The target is the bacterial cytochrome c biogenesis protein CcdA: MTEVYQVTITVPDEAAGGVLADELVGKRLAACVQLLGPIRSVYRWEGKIEDNPEWMCIAKTTAGRFPALLEAVRKLHPYRVPEVLAMPASDGNPDYLKWVADCVKEE

The starting nanobody, numbered sequentially along its chain: QVQLVESGGGLVQAGDSLRLSCAASGRTFSIGAMGWFRQAPGKERERVASIYLRAGITDYADSVKGRFTISRDNAKRTLYLQMNTLKPEDTAVYYCAAKDDPSGYYWGQGTQVTVSS

Modelled complex:
Amino acid sequence: MTEVYQVTITVPDEAAGGVLADELVGKRLAACVQLLGPIRSVYRWEGKIEDNPEWMCIAKTTAGRFPALLEAVRKLHPYRVPEVLAMPASDGNPDYLKWVADCVKEE
Amino acid sequence: QVQLVESGGGLVQAGDSLRLSCAASGRTFSIGAMGWFRQAPGKERERVASIYLRAGITDYADSVKGRFTISRDNAKRTLYLQMNTLKPEDTAVYYCAAKDDPSGYYWGQGTQVTVSS
């Protein structure tokens, strides 16, 4: 297991994803944020099956920075219950792993 | 559970200002995001401005940056759009919108803004 987390965050549209990406990278909460979309989201919500387009942010950060990342996302995100899931990277390119850690260090 | 009612539209001349209001009922000002969209005849509805309510962060379409300002009054549960230096290209029906879960947007009925040269 490395210290790097890959974090998935679902947002309603590209603009929301962009605002989130700027905030997370600008505050050194993520080394990078990739925006993917549109995606088709199918889910059960309040007794109905919904089928809506959304966008996905994929952030790279560290275990140590994740609590701050999560708090920032919760403040910014339009949803009451946003998807924010962290997955630890089990292995990776050592130079990339170091770059991620360096990017999210507080000064 | 969210109802939105826009007001403040009208006919103005280029260079004038207008302030749009959106009265909200329900839980829109405690969480989530709100915004203004517009739709000109024959065009797709486009985002004009957004506010992310918990963080207080605002975002604008390039075409309105520096001219339009989105703001809110939590006590009155009202969202505003201050539109300065209006251009004929700003002519559209303006819609207030809100989002607080992954389902669709809540929309108002719209208010017409017409800018003559």

All structures and binding effects here are computed, and none has been measured.

I'm tempted to drop the mutant with D100E and P102Y. Would that mean missing a better binder?

No, it is predicted to bind about the same, so the starting design remains the baseline. In the binder's CDR3, D100 has a salt bridge and a backbone hydrogen bond with target R80, and the longer E100 loses both. Y102 retains proline's contacts with target Y43, W45 and Y79, and adds packing and a hydrogen bond at V81. These gains and losses may cancel.

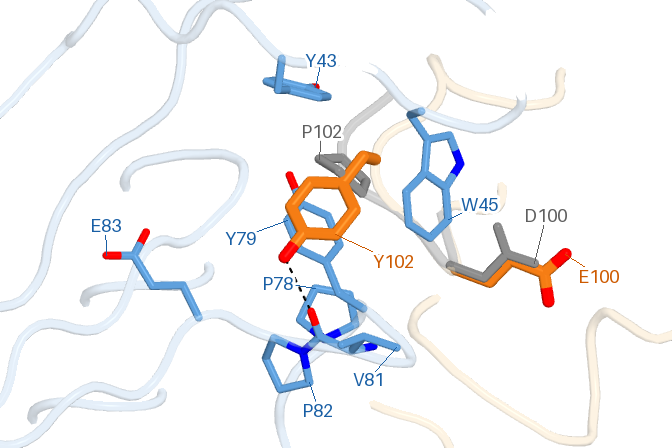
P102Y and D100E near target Y43, W45, Y79 and V81, with old side chains gray, new ones orange and target residues blue. The close-ups each come from a single predicted structure, whose polar contacts are dashed; the text counts only contacts that most of the models share.

Do D101L and S103K together impair binding?

Yes, predicted binding is impaired. D101 in CDR3 lies against target W45 and pairs with R80, a charge interaction leucine cannot make. Lysine adds length and charge where S103 only grazes the target. The mutant cannot be placed reliably, so either mutation could be responsible.

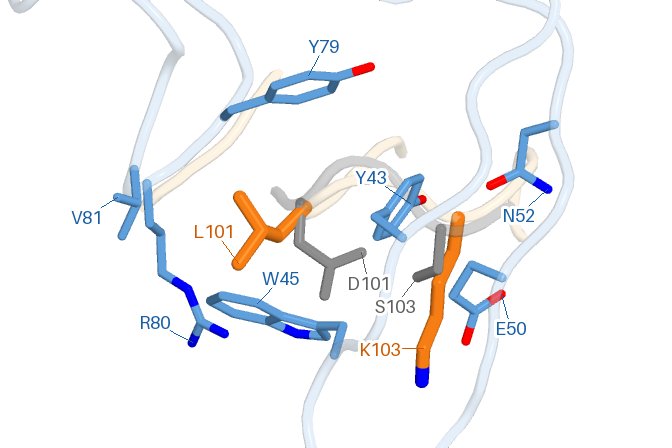
D101L and S103K near target Y43, W45, E50 and R80.

Hypothetically, would Y52F with D100N make this binder worse or better?

Worse, by prediction, and its position on the target becomes uncertain. Y52 in CDR2 rests on a nonpolar patch formed by target A16, V19, L76 and P78. Phenylalanine keeps the ring but lacks the hydroxyl, while N100 gives up the charge that pairs with target R80. Even these modest changes seem poorly tolerated together.

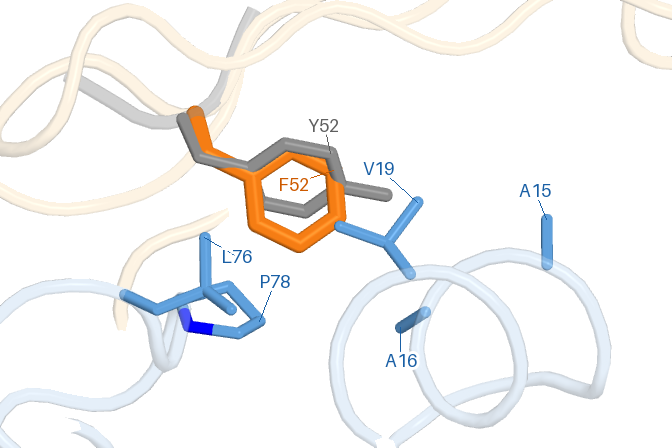
Y52F beside target A16, V19, L76 and P78.

Do A33F and D100W render the binder less effective?

Yes, it is expected to bind less well. The small A33 in CDR1 touches target P78, close to where D100 meets R80. Two large rings might crowd this stretch of target loop, but no dependable structure emerges to show it.

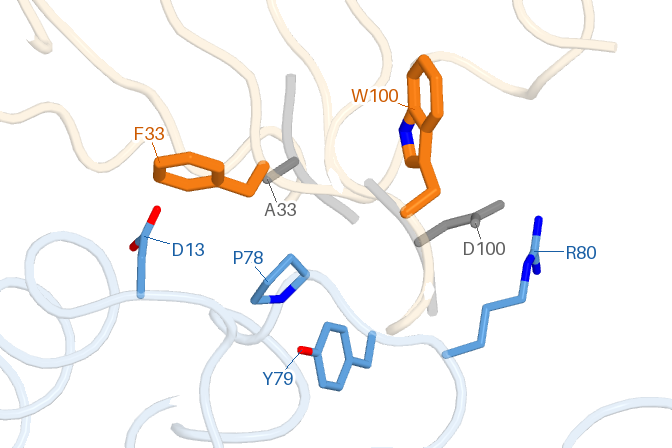
D100W and A33F near target P78, Y79 and R80.

Is binding worse or better with K99Y and P102G?

Predicted binding is worse, with no clear binding mode. In CDR3, K99 lies against target P12 and Y79, and P102 against Y43, W45 and Y79. Tyrosine puts a broad ring in place of a flexible chain, and glycine removes both proline's packing surface and its rigidity. Either could unsettle the loop.

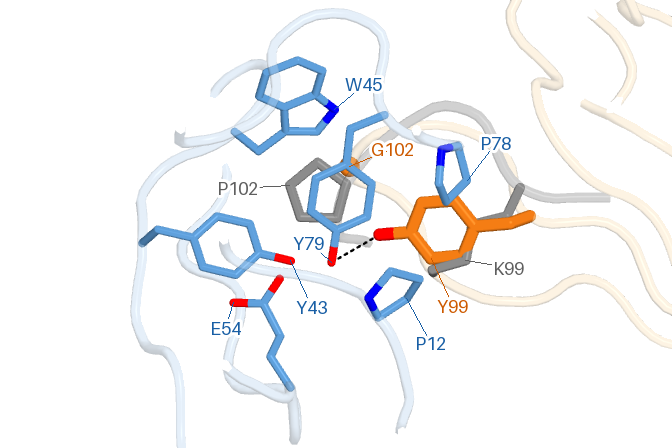
P102G and K99Y near target P12, Y43, W45 and Y79.

Would dropping the mutant with Y52V and K99S mean missing a better binder?

No, drop it; predicted binding declines. Both mutations shorten binder side chains that cover nonpolar target surface, around V19 and L76 for Y52 and at P12 and Y79 for K99. Lost packing is a plausible cause, though the new contacts are unresolved.

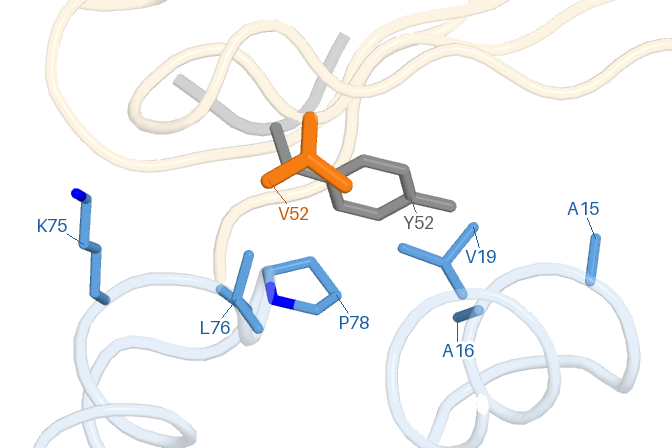
Y52V beside target A16, V19, L76 and P78.

Does combining D59E with D101P impair binding?

Yes, binding is computed to be weaker, and the mutant finds no convincing placement. D59 in CDR2 touches target V19, and glutamate lengthens it without changing its charge. Proline at 101 cannot form the salt bridge to target R80 and also restricts the CDR3 backbone.

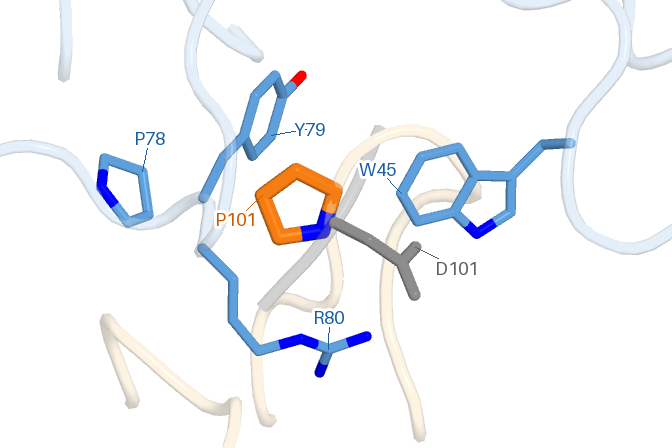
D101P, overlaid on the baseline pose, near target W45, Y79 and R80.

Would Y52T with P102F make the binder worse or better?

Worse, in the prediction. Threonine offers far less surface than Y52 to the target patch around V19 and L76. Phenylalanine might suit target Y43 and Y79, but frees a backbone that P102 restrains. Since a similar ring at 102 was tolerated earlier, suspicion leans toward Y52T, although no reliable structure supports this.

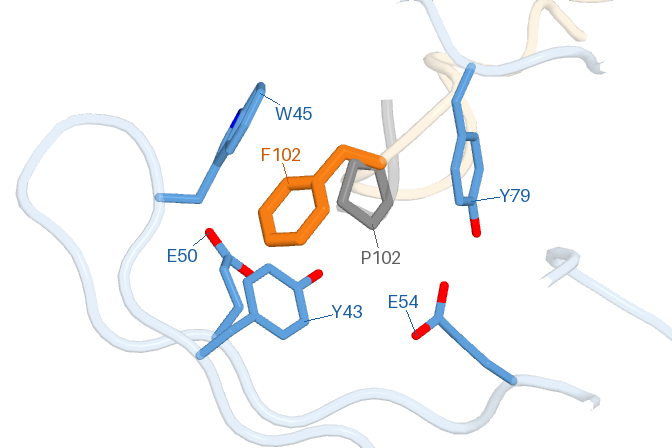
P102F, overlaid on the baseline pose, near target Y43, W45 and Y79.

Do R27E and A33L render the binder less effective?

No, it is predicted to bind more effectively, and this mutant becomes the baseline. R27 in CDR1 places a positive charge near target R80, which is also positive. E27 makes no lasting contact, so any benefit from it probably comes from relieving that repulsion. L33 touches target P78 as alanine did. The gain comes despite lost hydrogen bonds from binder P102 to target Y43 and from binder Y105 to target D13.

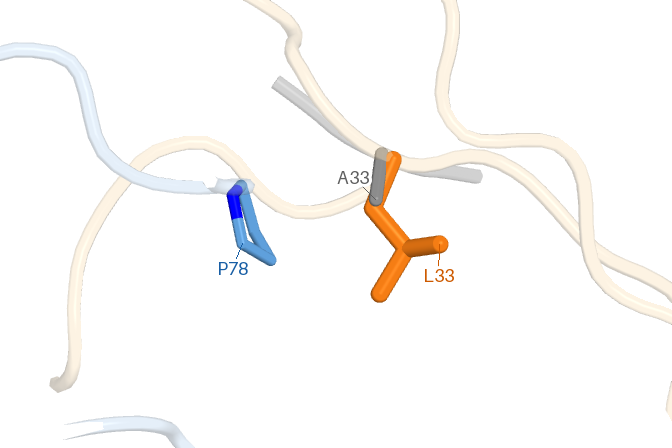
A33L beside target P78.

Is binding worse or better with L33A and K99I?

Better, as modelled, and both mutations join E27 in the baseline. In the previous baseline K99 reaches only target P12, whereas I99 packs against both P12 and Y79, rings that should suit an uncharged, hydrophobic neighbor. A33 still touches target P78, and the hydrogen bonds from binder P102 and Y105 return. Leucine at 33 is thus dispensable, but the credit cannot be divided between the two mutations.

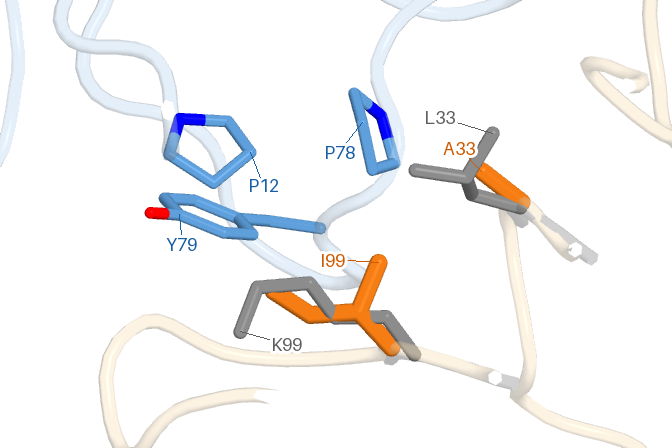
K99I and L33A beside target P12, P78 and Y79.

I'm tempted to drop the mutant with Y52I and D101M. Would I miss a better binder?

No, predicted binding falls sharply, leaving no trustworthy pose. Isoleucine is hydrophobic but lacks the flat ring that Y52 spreads over target A16, V19, L76 and P78. Methionine can replace neither D101's salt bridge to target R80 nor the hydrogen bond it now makes to W45.

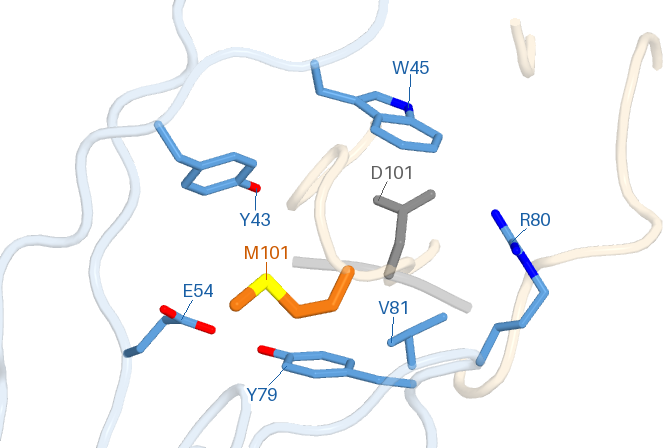
D101M near target W45, Y79 and R80.

Do Y52R and S103T impair binding?

Yes, severely, according to the prediction. Arginine brings a charge to the nonpolar target patch under Y52, while threonine adds just a methyl group to S103, which only brushes target Y43, E50 and N52. Y52R seems the likelier cause, but the binder's placement is too uncertain to tell.

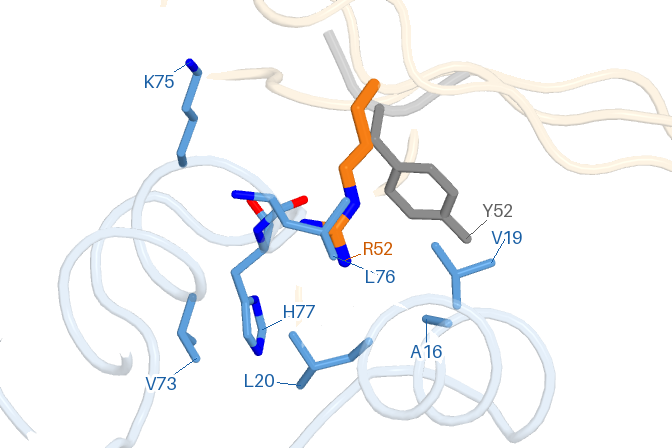
Y52R, overlaid on the baseline pose, near target A16, V19 and L76.

Hypothetically, would D59Q with P102Y make the binder worse or better?

Much worse, by computation, with no credible pose. Glutamine lengthens and neutralizes D59 beside target V19. Tyrosine replaces a proline that packs against target Y43 and Y79 and whose backbone now hydrogen-bonds to Y43 and N52. P102Y was tolerated earlier, so D59Q or the changed baseline may make the difference.

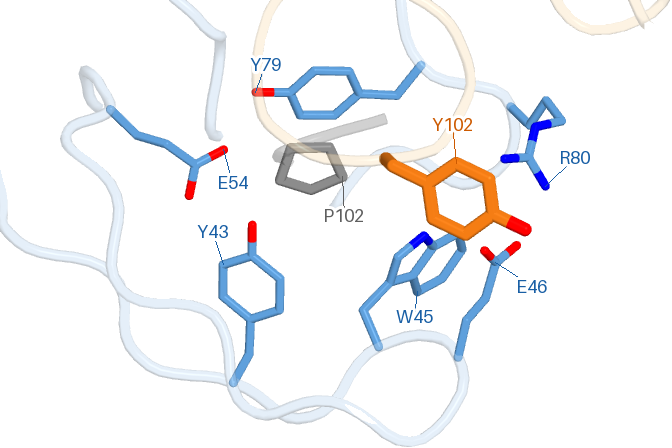
P102Y, overlaid on the baseline pose, near target Y43, W45 and Y79.

Do F29S and D100W render the binder less effective?

No, predicted binding improves, and both are carried into the baseline. Neither F29 nor S29 in CDR1 has a steady contact with the target. D100 by now holds target R80 only through a backbone hydrogen bond, which W100 preserves, while binder D101 loses its salt bridge to R80. These contacts do not explain the gain. They do show that tryptophan can fit here, so its earlier setback may reflect A33F or the older baseline.

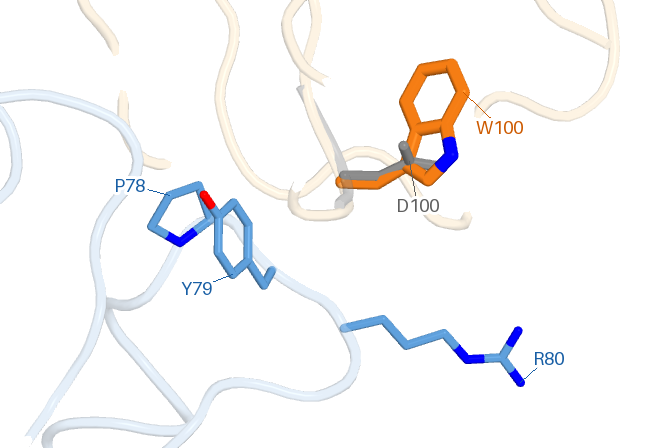
D100W beside target P78, Y79 and R80.

Is binding worse or better with Y52R and W100I?

Far worse, the prediction says, and the interface is unresolved. Arginine again replaces the binder's ring on the nonpolar patch around target V19 and L76. Isoleucine could in principle keep W100's backbone bond to target R80, though its branching may shift the loop. The repeated setback points toward Y52R without isolating it.

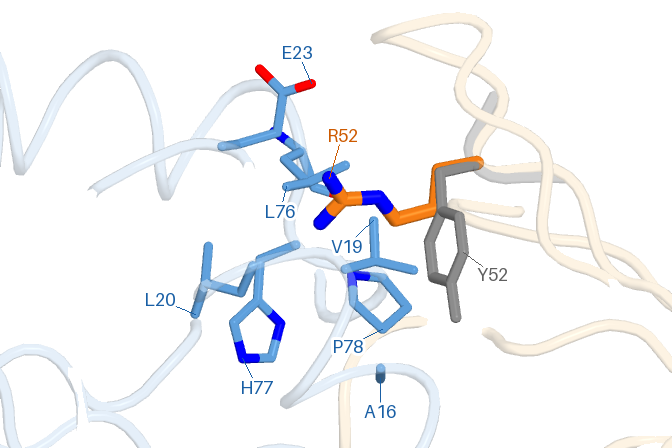
Y52R, overlaid on the baseline pose, near target A16, V19, L76 and P78.

Would dropping the mutant with D59L and P102N mean missing a better binder?

No, its predicted binding is much weaker. L59 touches target V19 just as aspartate does. N102 gains hydrogen bonds to the backbone of target R80 and V81, but loses proline's bond to N52 and its packing on Y43. Binder R47 gains a salt bridge to target D13, while W100 loses its bond to R80 and A33 leaves P78. The interface appears to rearrange, and the new bonds evidently do not compensate.

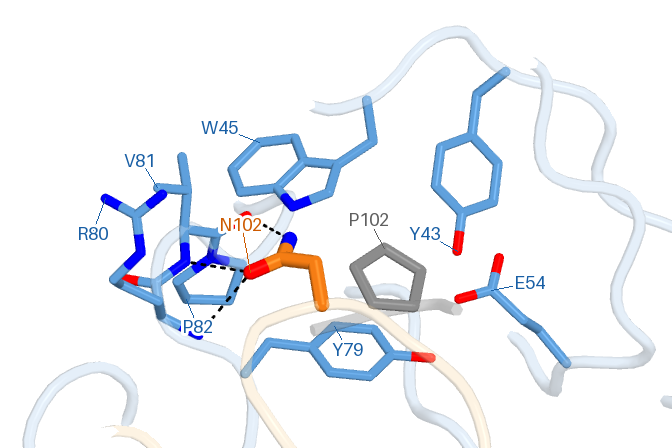
P102N near target Y43, W45, Y79, R80 and V81.

Do I57R and D101F impair binding?

Yes, a large loss is predicted. I57 in CDR2 lies against target E23 and L76, and R57 forms a salt bridge with E23 while touching V19 and L76. F101 packs against target W45 and Y79, which D101 now only skims. The one loss elsewhere is binder R54's packing on target K75. The contacts look favorable and leave the decline unexplained.

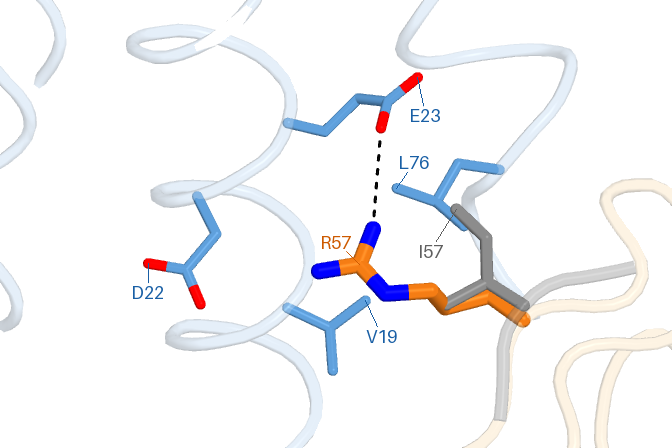
I57R near target V19, E23 and L76.

Would D59F with P102Y make the binder worse or better?

Much worse, as computed. Phenylalanine puts a large ring where the short D59 meets target V19, and tyrosine again removes the compact proline beside target Y43 and Y79. Crowding or a looser CDR3 could be responsible, but the mutant has no reliable pose to inspect.

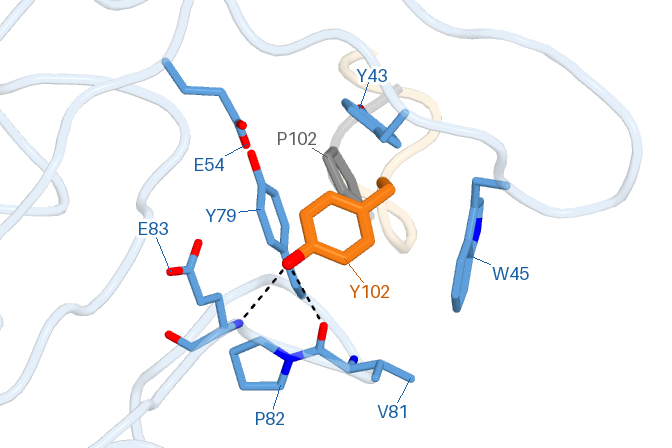
P102Y near target Y43, W45, Y79 and V81.

Which design comes out best?

The baseline carrying R27E, F29S, K99I and D100W is predicted to bind far better than the starting design, with a confidently modelled interface.

Its sequence is: QVQLVESGGGLVQAGDSLRLSCAASGETSSIGAMGWFRQAPGKERERVASIYLRAGITDYADSVKGRFTISRDNAKRTLYLQMNTLKPEDTAVYYCAAIWDPSGYYWGQGTQVTVSS

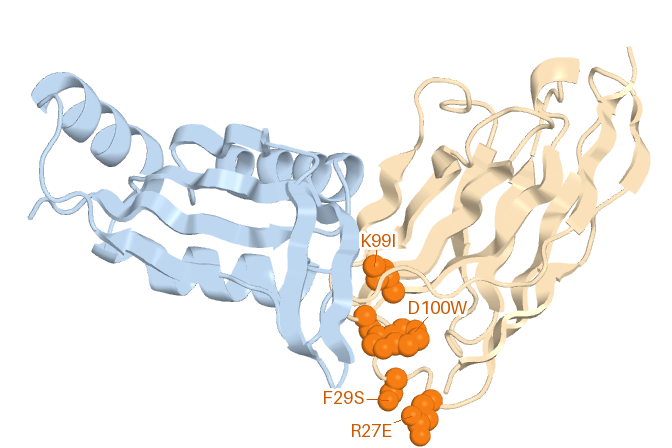
The final complex, with the target pale blue, the binder pale orange and side chains that differ from the start as orange spheres.

What does this target want from a binder?

The predictions favor keeping CDR2 intact. Y52 covers target A16, V19, L76 and P78, R54 hydrogen-bonds to the backbone of R74, H77 and Y79, and A55, I57 and the short D59 pack against the target's helices. Outside that loop, a small A33 suffices against target P78, and framework R47 touches A15.

In CDR3, they favor hydrophobic I99 against target P12 and Y79, a backbone hydrogen bond from W100 to R80, and compact P102 against Y43 and Y79. Hydrogen bonds from the P102 and S103 backbone to target Y43, and from Y105 to D13, help hold the loop in the model. A salt bridge to target R80 appears optional, but a positive binder charge near it seems best avoided.

Every mutant replacing Y52, D59 or D101 is predicted to bind worse, so these are best left alone, and extra contacts are no guarantee of improvement. Because the mutations all come in pairs, each single-position preference remains an inference.